# Fitting a nanobody to a helical patch on a bacterial monooxygenase

How does a binder grip a surface where oily and charged side chains sit side by side? Covering nonpolar groups releases ordered water, but covering a charge is costly unless it finds a partner. A largely helical site on a bacterial antibiotic biosynthesis monooxygenase poses this problem to a 121-residue nanobody. Every structure and binding effect here is computed, not measured.

Target sequence: MLTKAVFATLVAREGKEAEVEVFLRSAKTIIEGEPGTRTWYAVKINSREYGIFDTFDDEKGMQTHLHGRVAEALAAQAPELFSEDPIISTYDILANT

Starting nanobody: QVQLVESGGGLVQAGGSLRLSCAASGYTDSIDAMGWFRQAPGKEREGVAAMFLDDDYELYADSVKGRFTISRDKGKNTVYLQMDSLKPEDTATYYCAAIDDEWNPFGFNQWGQGTQVTVSS

Here is the predicted structure of the unmutated complex.
Amino acid sequence: MLTKAVFATLVAREGKEAEVEVFLRSAKTIIEGEPGTRTWYAVKINSREYGIFDTFDDEKGMQTHLHGRVAEALAAQAPELFSEDPIISTYDILANT
Amino acid sequence: QVQLVESGGGLVQAGGSLRLSCAASGYTDSIDAMGWFRQAPGKEREGVAAMFLDDDYELYADSVKGRFTISRDKGKNTVYLQMDSLKPEDTATYYCAAIDDEWNPFGFNQWGQGTQVTVSS
């Protein structure tokens, strides 16, 4: 049963859009090895903005993801890739299908 | 461990075409993606196009969509960048790059020496 979600908003620096998309594509493989991360979507919102939406069974799975390899790599590359600090918000899931 | 060698750069008039090639050699089993970057004098390096080798997923900078095409030879670790409808602002040193997941799967960590593309008006 899914109970927790994360949404992250990313704004690419001019000229870094392809690198952001590569990062998001590369992250997919790492996430497939995180059983506590139940769903993971990387989306392109517009020419410069991207989002990541993830869902988890519980707080433990969410915290493992937030301290995992993708989160670490995102934080390390953020100064080079993004024009604003990524915005990462956590949520309780009220309903899902 | 992986070596990337670019070729195909040169001088071309605006509206013309060039085809860049990048051959990867050495231990290539862990290459997840290959792509092209460019850097003009006084500017930061920018990504132009990339291809993930397991599913041939392509991505492009907005500034080159519809004009540039990345492709590869199946069975070889060679990628190409077909550059059509070239503009003076495409003038740059073009670098081949790869993601070798033995080192870091999240970013390009193997680089060629670069090839010059000059587009005259």

Residues are numbered sequentially along each chain, without an antibody numbering scheme. Each mutant is made from, and compared with, the current lead, which is initially the starting nanobody.

## D56G

Binder Asp56, in CDR2, has no lasting contact with the target. Is D56G expected to increase affinity?

No change is expected. Glycine makes no contact either, so this carboxylate seems dispensable. The starting design remains the lead.

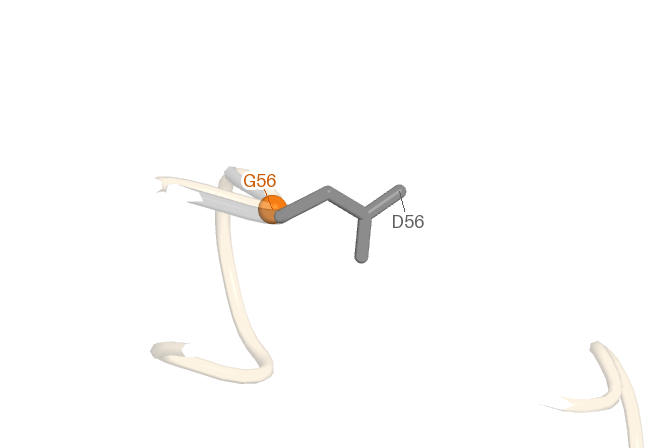
D56G, with the old side chain gray and the new orange; target residues, blue in these close-ups, are too distant to appear. Throughout, dashed lines are the polar contacts of just the one model drawn; the description keeps to bonds found in a majority of the models.

## F52L/F108W

Binder Phe52 in CDR2 rests against target Val22 and Arg25, while Phe108 in CDR3 also touches Val22. Does F52L/F108W belong with the stronger binders, the weaker ones or the unchanged?

The weaker ones, by prediction. The mutant cannot be placed reliably on the target. Shrinking one side chain and enlarging the other may spoil the fit around Val22, but their effects cannot be separated.

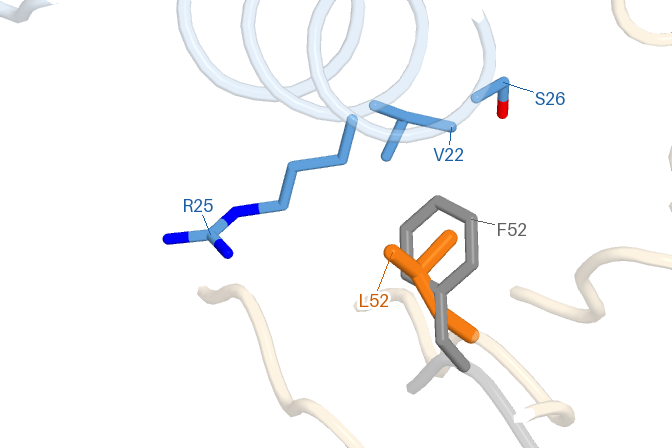
F52L, with target Val22, Arg25 and Ser26.

## F106L/F108T

In CDR3, Phe106 lies against target Phe23, Ala27, Ile30, Arg69, Val70 and Ala73, and Phe108 against Val22. How does F106L/F108T stack up against the current lead?

Roughly level in predicted binding, though the nanobody shifts position. Leu106 only grazes target Glu19, Thr108 has no stable contact, and binder Pro105 loses its backbone hydrogen bond to Ser26. Possibly in compensation, binder Trp103 meets Phe23 and Ser26, and the backbone of binder Gly47 hydrogen-bonds to Glu19. Neither mutation is kept.

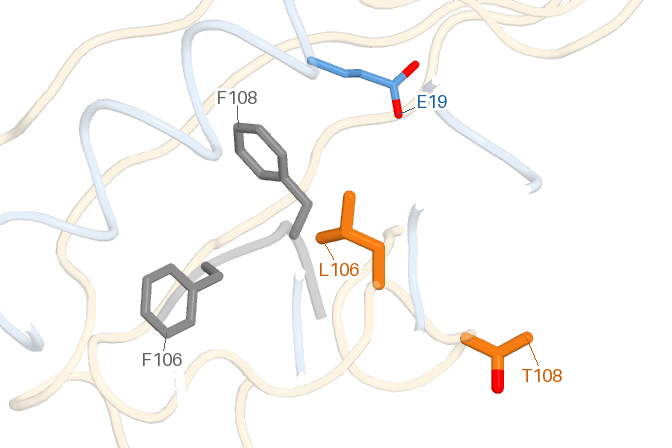
F106L/F108T near target Glu19, with the old binder overlaid on the new pose.

## Y57I

The ring of Tyr57, in CDR2, lies against target Arg25. Should Y57I raise affinity?

No; a large decrease is expected, and no dependable pose emerges. A flat aromatic ring can pair with arginine's guanidinium group, an interaction that branched, aliphatic isoleucine probably cannot replace.

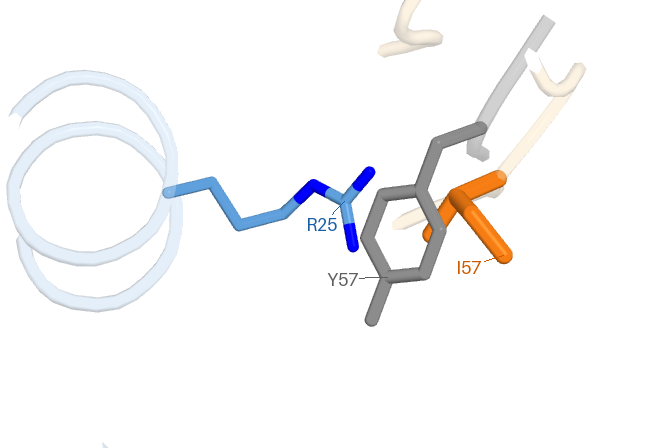
Y57I, with target Arg25.

## Y57D

Y57D replaces that same ring beside target Arg25 with a carboxylate. Is the result stronger, weaker or unchanged?

Unchanged, according to the prediction. Binder Asp57 and Asp54 both form salt bridges with Arg25, so charge pairing seems able to stand in for the ring. Tyr57 stays in the lead.

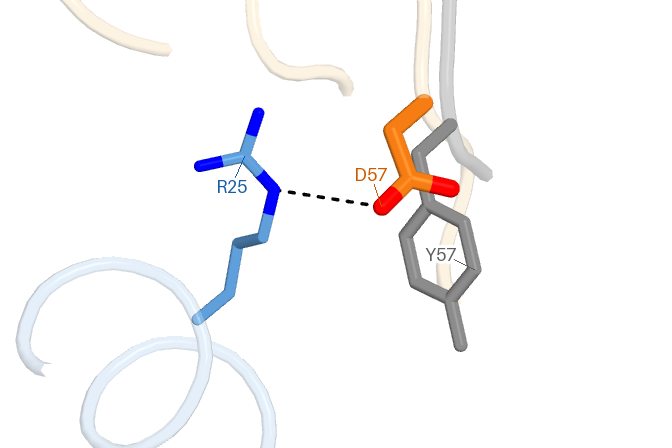
Y57D, with target Arg25.

## F52E/F108Y

Binder Phe52 and Phe108 both touch target Val22, and Phe52 also reaches Arg25. How does F52E/F108Y compare with the current lead?

It is predicted to fall far behind, with no trustworthy pose. Glutamate might seem a match for Arg25, but it could also put a charge against nonpolar Val22. The added hydroxyl at 108 may share the blame.

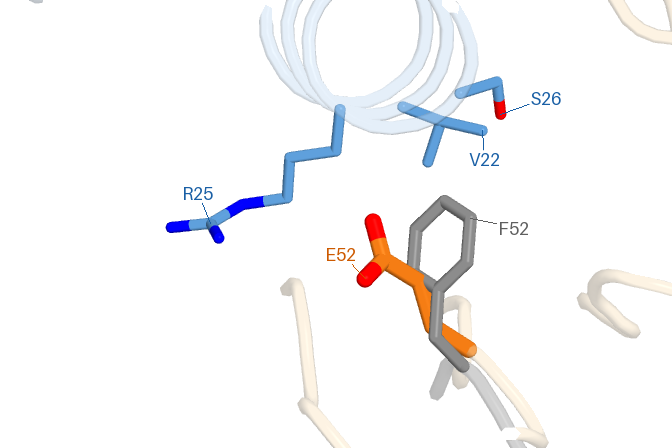
F52E, with target Val22, Arg25 and Ser26.

## F106L/G107K

Binder Phe106 covers the patch around target Phe23 and Ile30, while neighbouring Gly107 has no regular partner. Is F106L/G107K expected to increase affinity?

Yes, an increase is expected, and this mutant becomes the lead. Leu106 nestles against target Phe23, Ser26, Ala27 and Ile30, and its backbone hydrogen-bonds to Gln77, which Lys107 also touches. Binder Phe52 gains contact with Ser26, while Pro105 loses its hydrogen bond to that residue. Reaching Gln77 while keeping the nonpolar patch covered may explain the gain, although neither mutation can be credited alone.

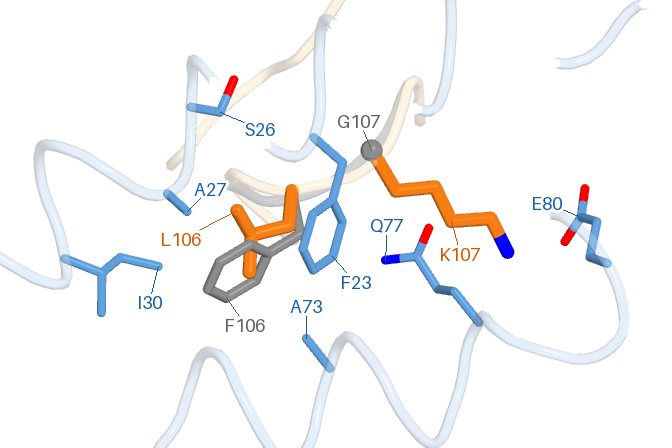
F106L/G107K, with target Phe23, Ser26, Ala27, Ile30, Ala73, Gln77 and Glu80.

## D55L

Asp55, in CDR2, forms a salt bridge with target Arg25. Where does D55L fall: stronger, weaker or unchanged?

Much weaker, by prediction. Leu55 finds no lasting partner. Binder Tyr57 now hydrogen-bonds to Arg25 and Pro105 regains its bond to Ser26, but these apparently cannot make up for the lost charge pair.

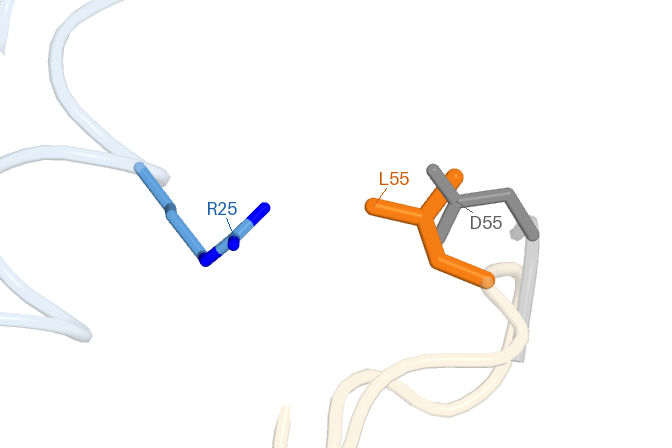
D55L, with target Arg25.

## D54G

Binder Asp54, also in CDR2, has no steady hold on the target. How does D54G stack up against the current lead?

Roughly level in modelled binding, so it is not adopted. Glycine makes no contact either. Adjacent aspartates evidently differ in value, probably because only Asp55 pairs with target Arg25 in this design.

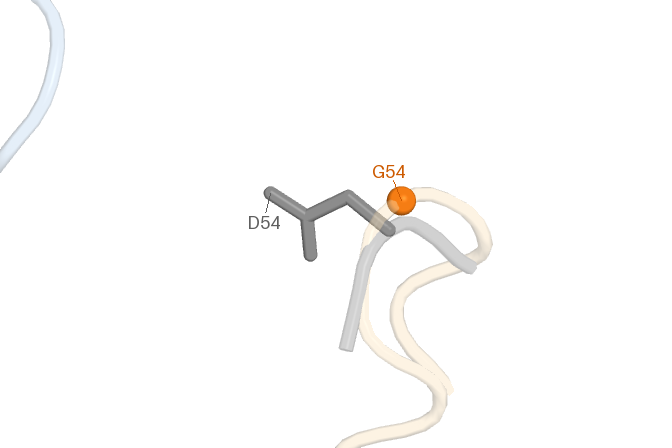
D54G, with no target residue close enough to draw.

## I99L

Ile99, in CDR3, just brushes target Val22 and Ser26. Should I99L increase affinity?

No change is expected. Leucine grazes the same two residues, so moving the side chain's branch point seems to add little. Ile99 stays.

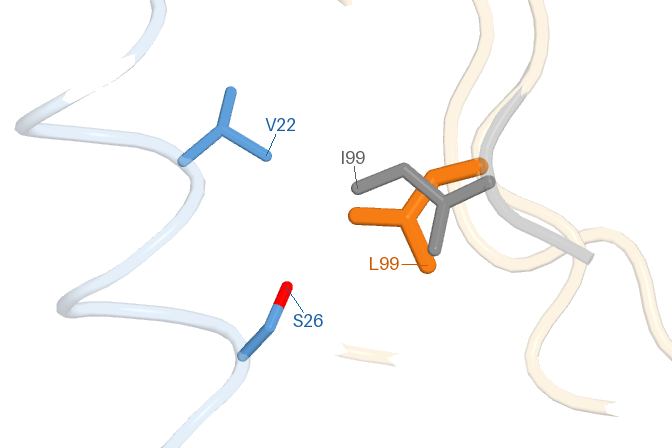
I99L, with target Val22 and Ser26.

## D54G/D56G

Neither binder Asp54 nor Asp56 regularly touches the target. Is D54G/D56G stronger, weaker or unchanged?

Unchanged, by prediction, and the lead stands. The glycines make no contacts, and losing two negative charges at once seems tolerable while Asp55 remains.

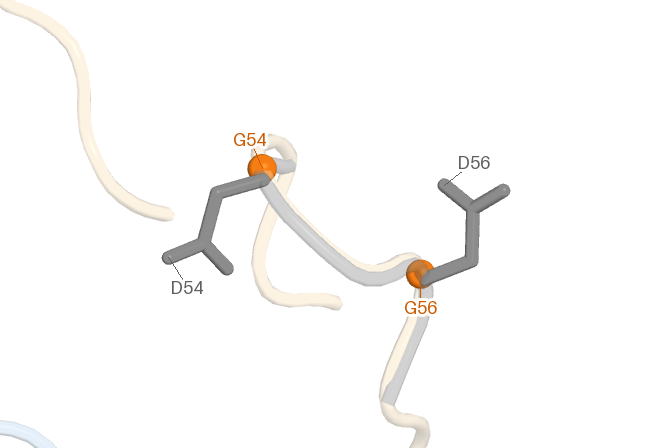
D54G/D56G, with no target residue close enough to draw.

## L106A

Binder Leu106 touches target Phe23, Ser26, Ala27 and Ile30, and its backbone bonds to Gln77. How does L106A compare with the current lead?

It is predicted to fall behind. Ala106 touches only Phe23, and the hydrogen bond disappears. A methyl group is probably too small to fill the space that leucine or phenylalanine occupies.

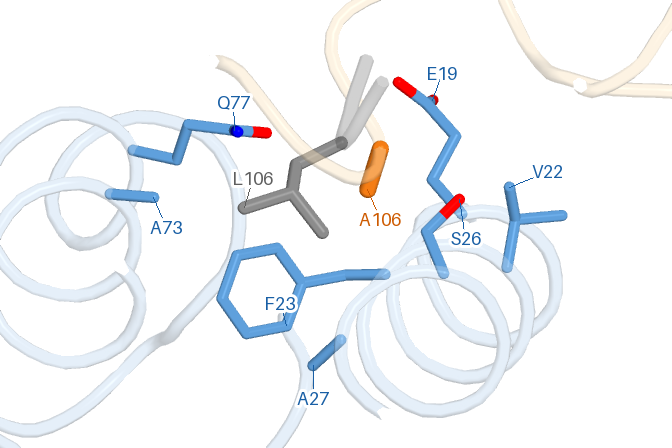
L106A, with target Glu19, Val22, Phe23, Ser26, Ala27, Ala73 and Gln77.

## N109T

Asn109, in CDR3, makes no persistent contact with the target. Is N109T expected to increase affinity?

Yes, an increase is expected, and N109T joins the lead. Thr109 has no persistent contact either, so the contacts do not explain the gain. An effect on loop shape is only a guess.

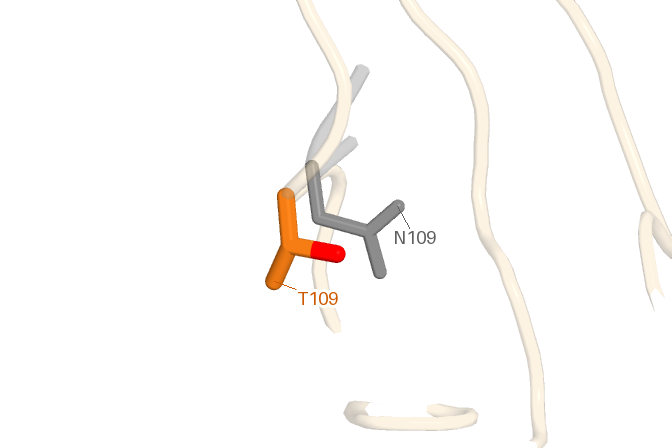
N109T, with no target residue close enough to draw.

## F108L

Binder Phe108 rests on target Val22. Does F108L sort as stronger, weaker or unchanged?

Much weaker, by prediction. Leu108 loses steady contact with the target, suggesting that this pose needs the ring's reach. Threonine was tolerated here earlier, but alongside another mutation and in a shifted pose.

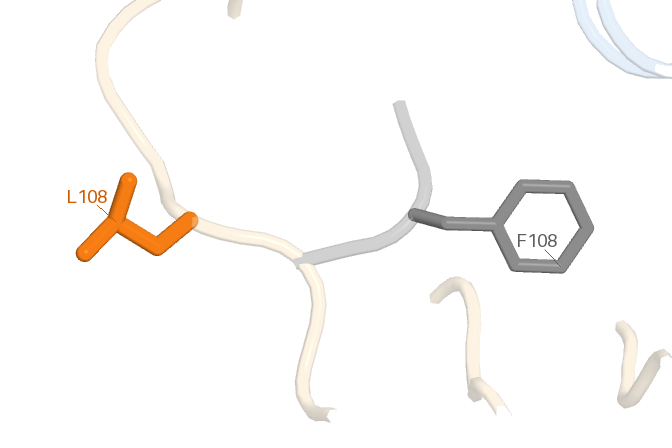
F108L, with the old binder overlaid on the new pose and no target residue close enough to draw.

## A33V

Ala33, in CDR1, has no stable contact with the target. How does A33V stack up against the current lead?

Ahead of it in predicted binding, making this the new lead. Val33 reaches target Val22. Its two extra methyl groups probably fill a gap beside a residue already touched by binder Phe52, Leu59 and Phe108.

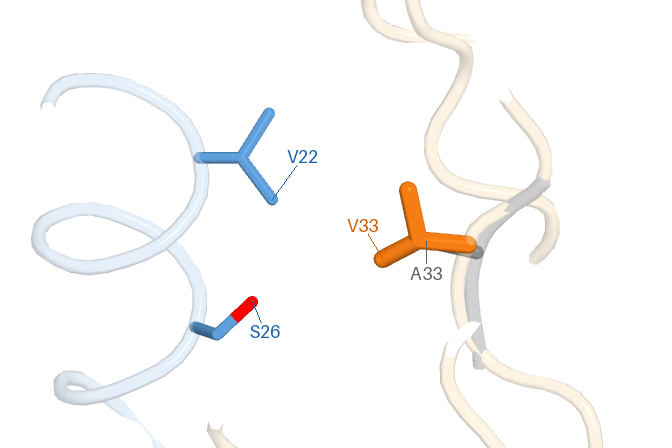
A33V, with target Val22 and Ser26.

## Y57R/I99F

Binder Tyr57 lies against target Arg25, and Ile99 skims Val22 and Ser26. Should Y57R/I99F raise affinity?

No; a large decrease is expected. Arg57 forms a salt bridge with target Glu21 but sits close to positively charged Arg25 and Lys44. Phe99 presses against Val22 and Ser26, binder Asp54 pairs with Arg25, and binder Asp101 hydrogen-bonds to Thr29.

Meanwhile, binder Phe52 leaves Ser26, Leu59 leaves Val22, and Arg45 loses a backbone hydrogen bond to target Lys16. Repulsion at 57 is a plausible cause, though crowding by Phe99 could contribute.

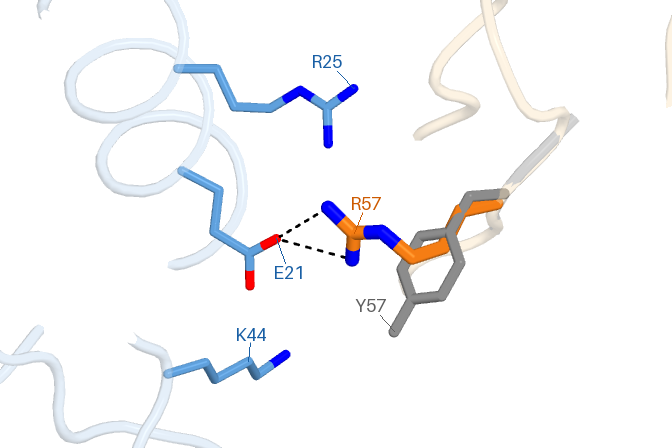
Y57R with target Glu21, Arg25 and Lys44, the old binder overlaid on the new pose.

## D54G

In a lead that now carries Val33 and Thr109, Asp54 still lacks a steady target contact. Is D54G stronger, weaker or unchanged here?

Unchanged, by prediction, and it is not kept. Gly54 makes no contact, again suggesting that this side chain contributes little.

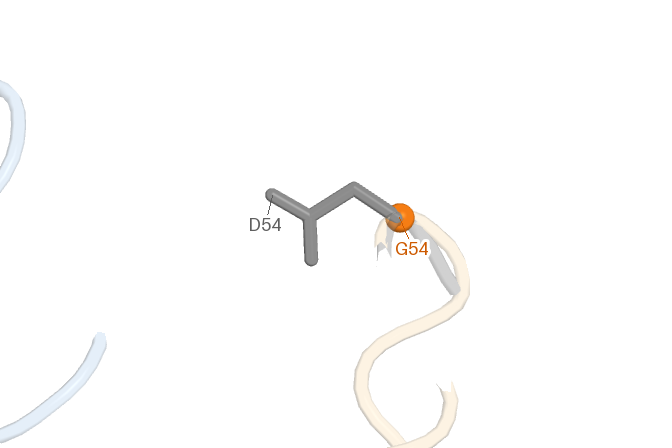
D54G, with no target residue close enough to draw.

## D56G

Binder Asp56 likewise remains without a partner on the target. How does D56G compare with the current lead?

Roughly level in computed binding. Glycine also stays clear of the target, as it did in the starting design, and Asp56 is retained.

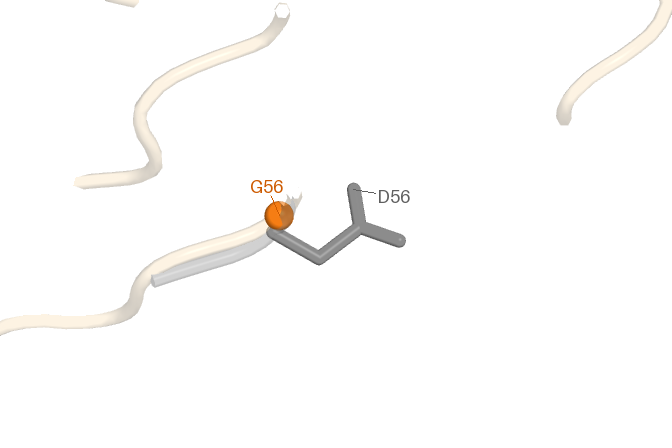
D56G, with no target residue close enough to draw.

## M34V/E58T

Neither Met34 in CDR1 nor Glu58 in CDR2 has a lasting target contact. Is M34V/E58T expected to increase affinity?

No change is expected, and the lead stands. Both replacements stay off the target. Binder Leu59 gains a contact with target Ala18, apparently too minor to matter.

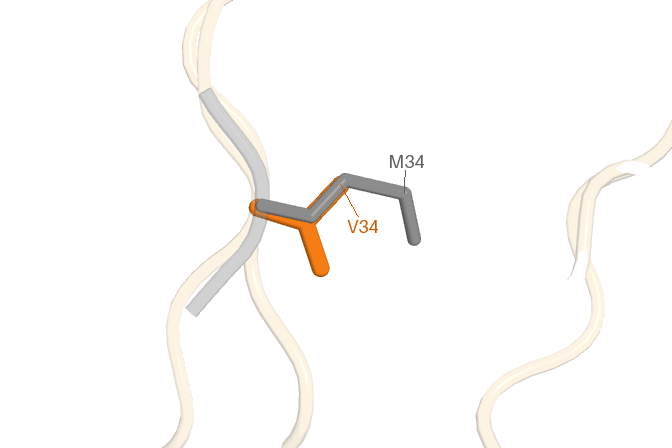
M34V, with no target residue close enough to draw.

## A33V/F106L/G107K/N109T

The best design overall carries these four mutations. It is predicted to bind far better than the starting nanobody, and its interface is modelled with confidence.

Final nanobody: QVQLVESGGGLVQAGGSLRLSCAASGYTDSIDVMGWFRQAPGKEREGVAAMFLDDDYELYADSVKGRFTISRDKGKNTVYLQMDSLKPEDTATYYCAAIDDEWNPLKFTQWGQGTQVTVSS

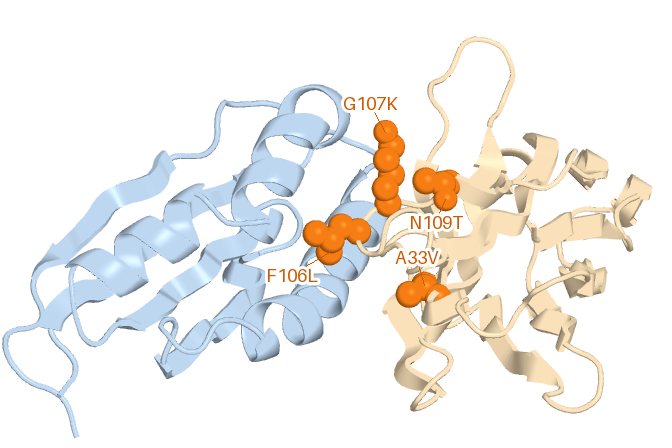
The final complex, with the target pale blue, the binder pale orange and side chains that differ from the start as orange spheres.

## What does this target want from a binder?

The predictions favor a close nonpolar fit around target Val22, supplied by binder Val33, Phe52, Leu59 and Phe108. They also favor a substantial hydrophobic side chain at 106. Leucine there covers target Phe23, Ser26, Ala27, Ile30, Val70 and Ala73 in the final design, while its backbone and Lys107 engage Gln77. Thr109 is preferred for reasons the contacts leave open.

At target Arg25, the predictions favor an acid at binder position 55 and either tyrosine or aspartate at 57. The framework adds salt bridges from binder Glu44 to target Arg13 and from binder Asp62 to target Lys44, though these were not tested by mutation.

The changes to avoid, by prediction, are aliphatic replacements for Asp55 or Tyr57, alanine at 106 and leucine at 108. Replacing Phe52 or placing a positive charge at 57 also looks risky, although both were tried only in double mutants.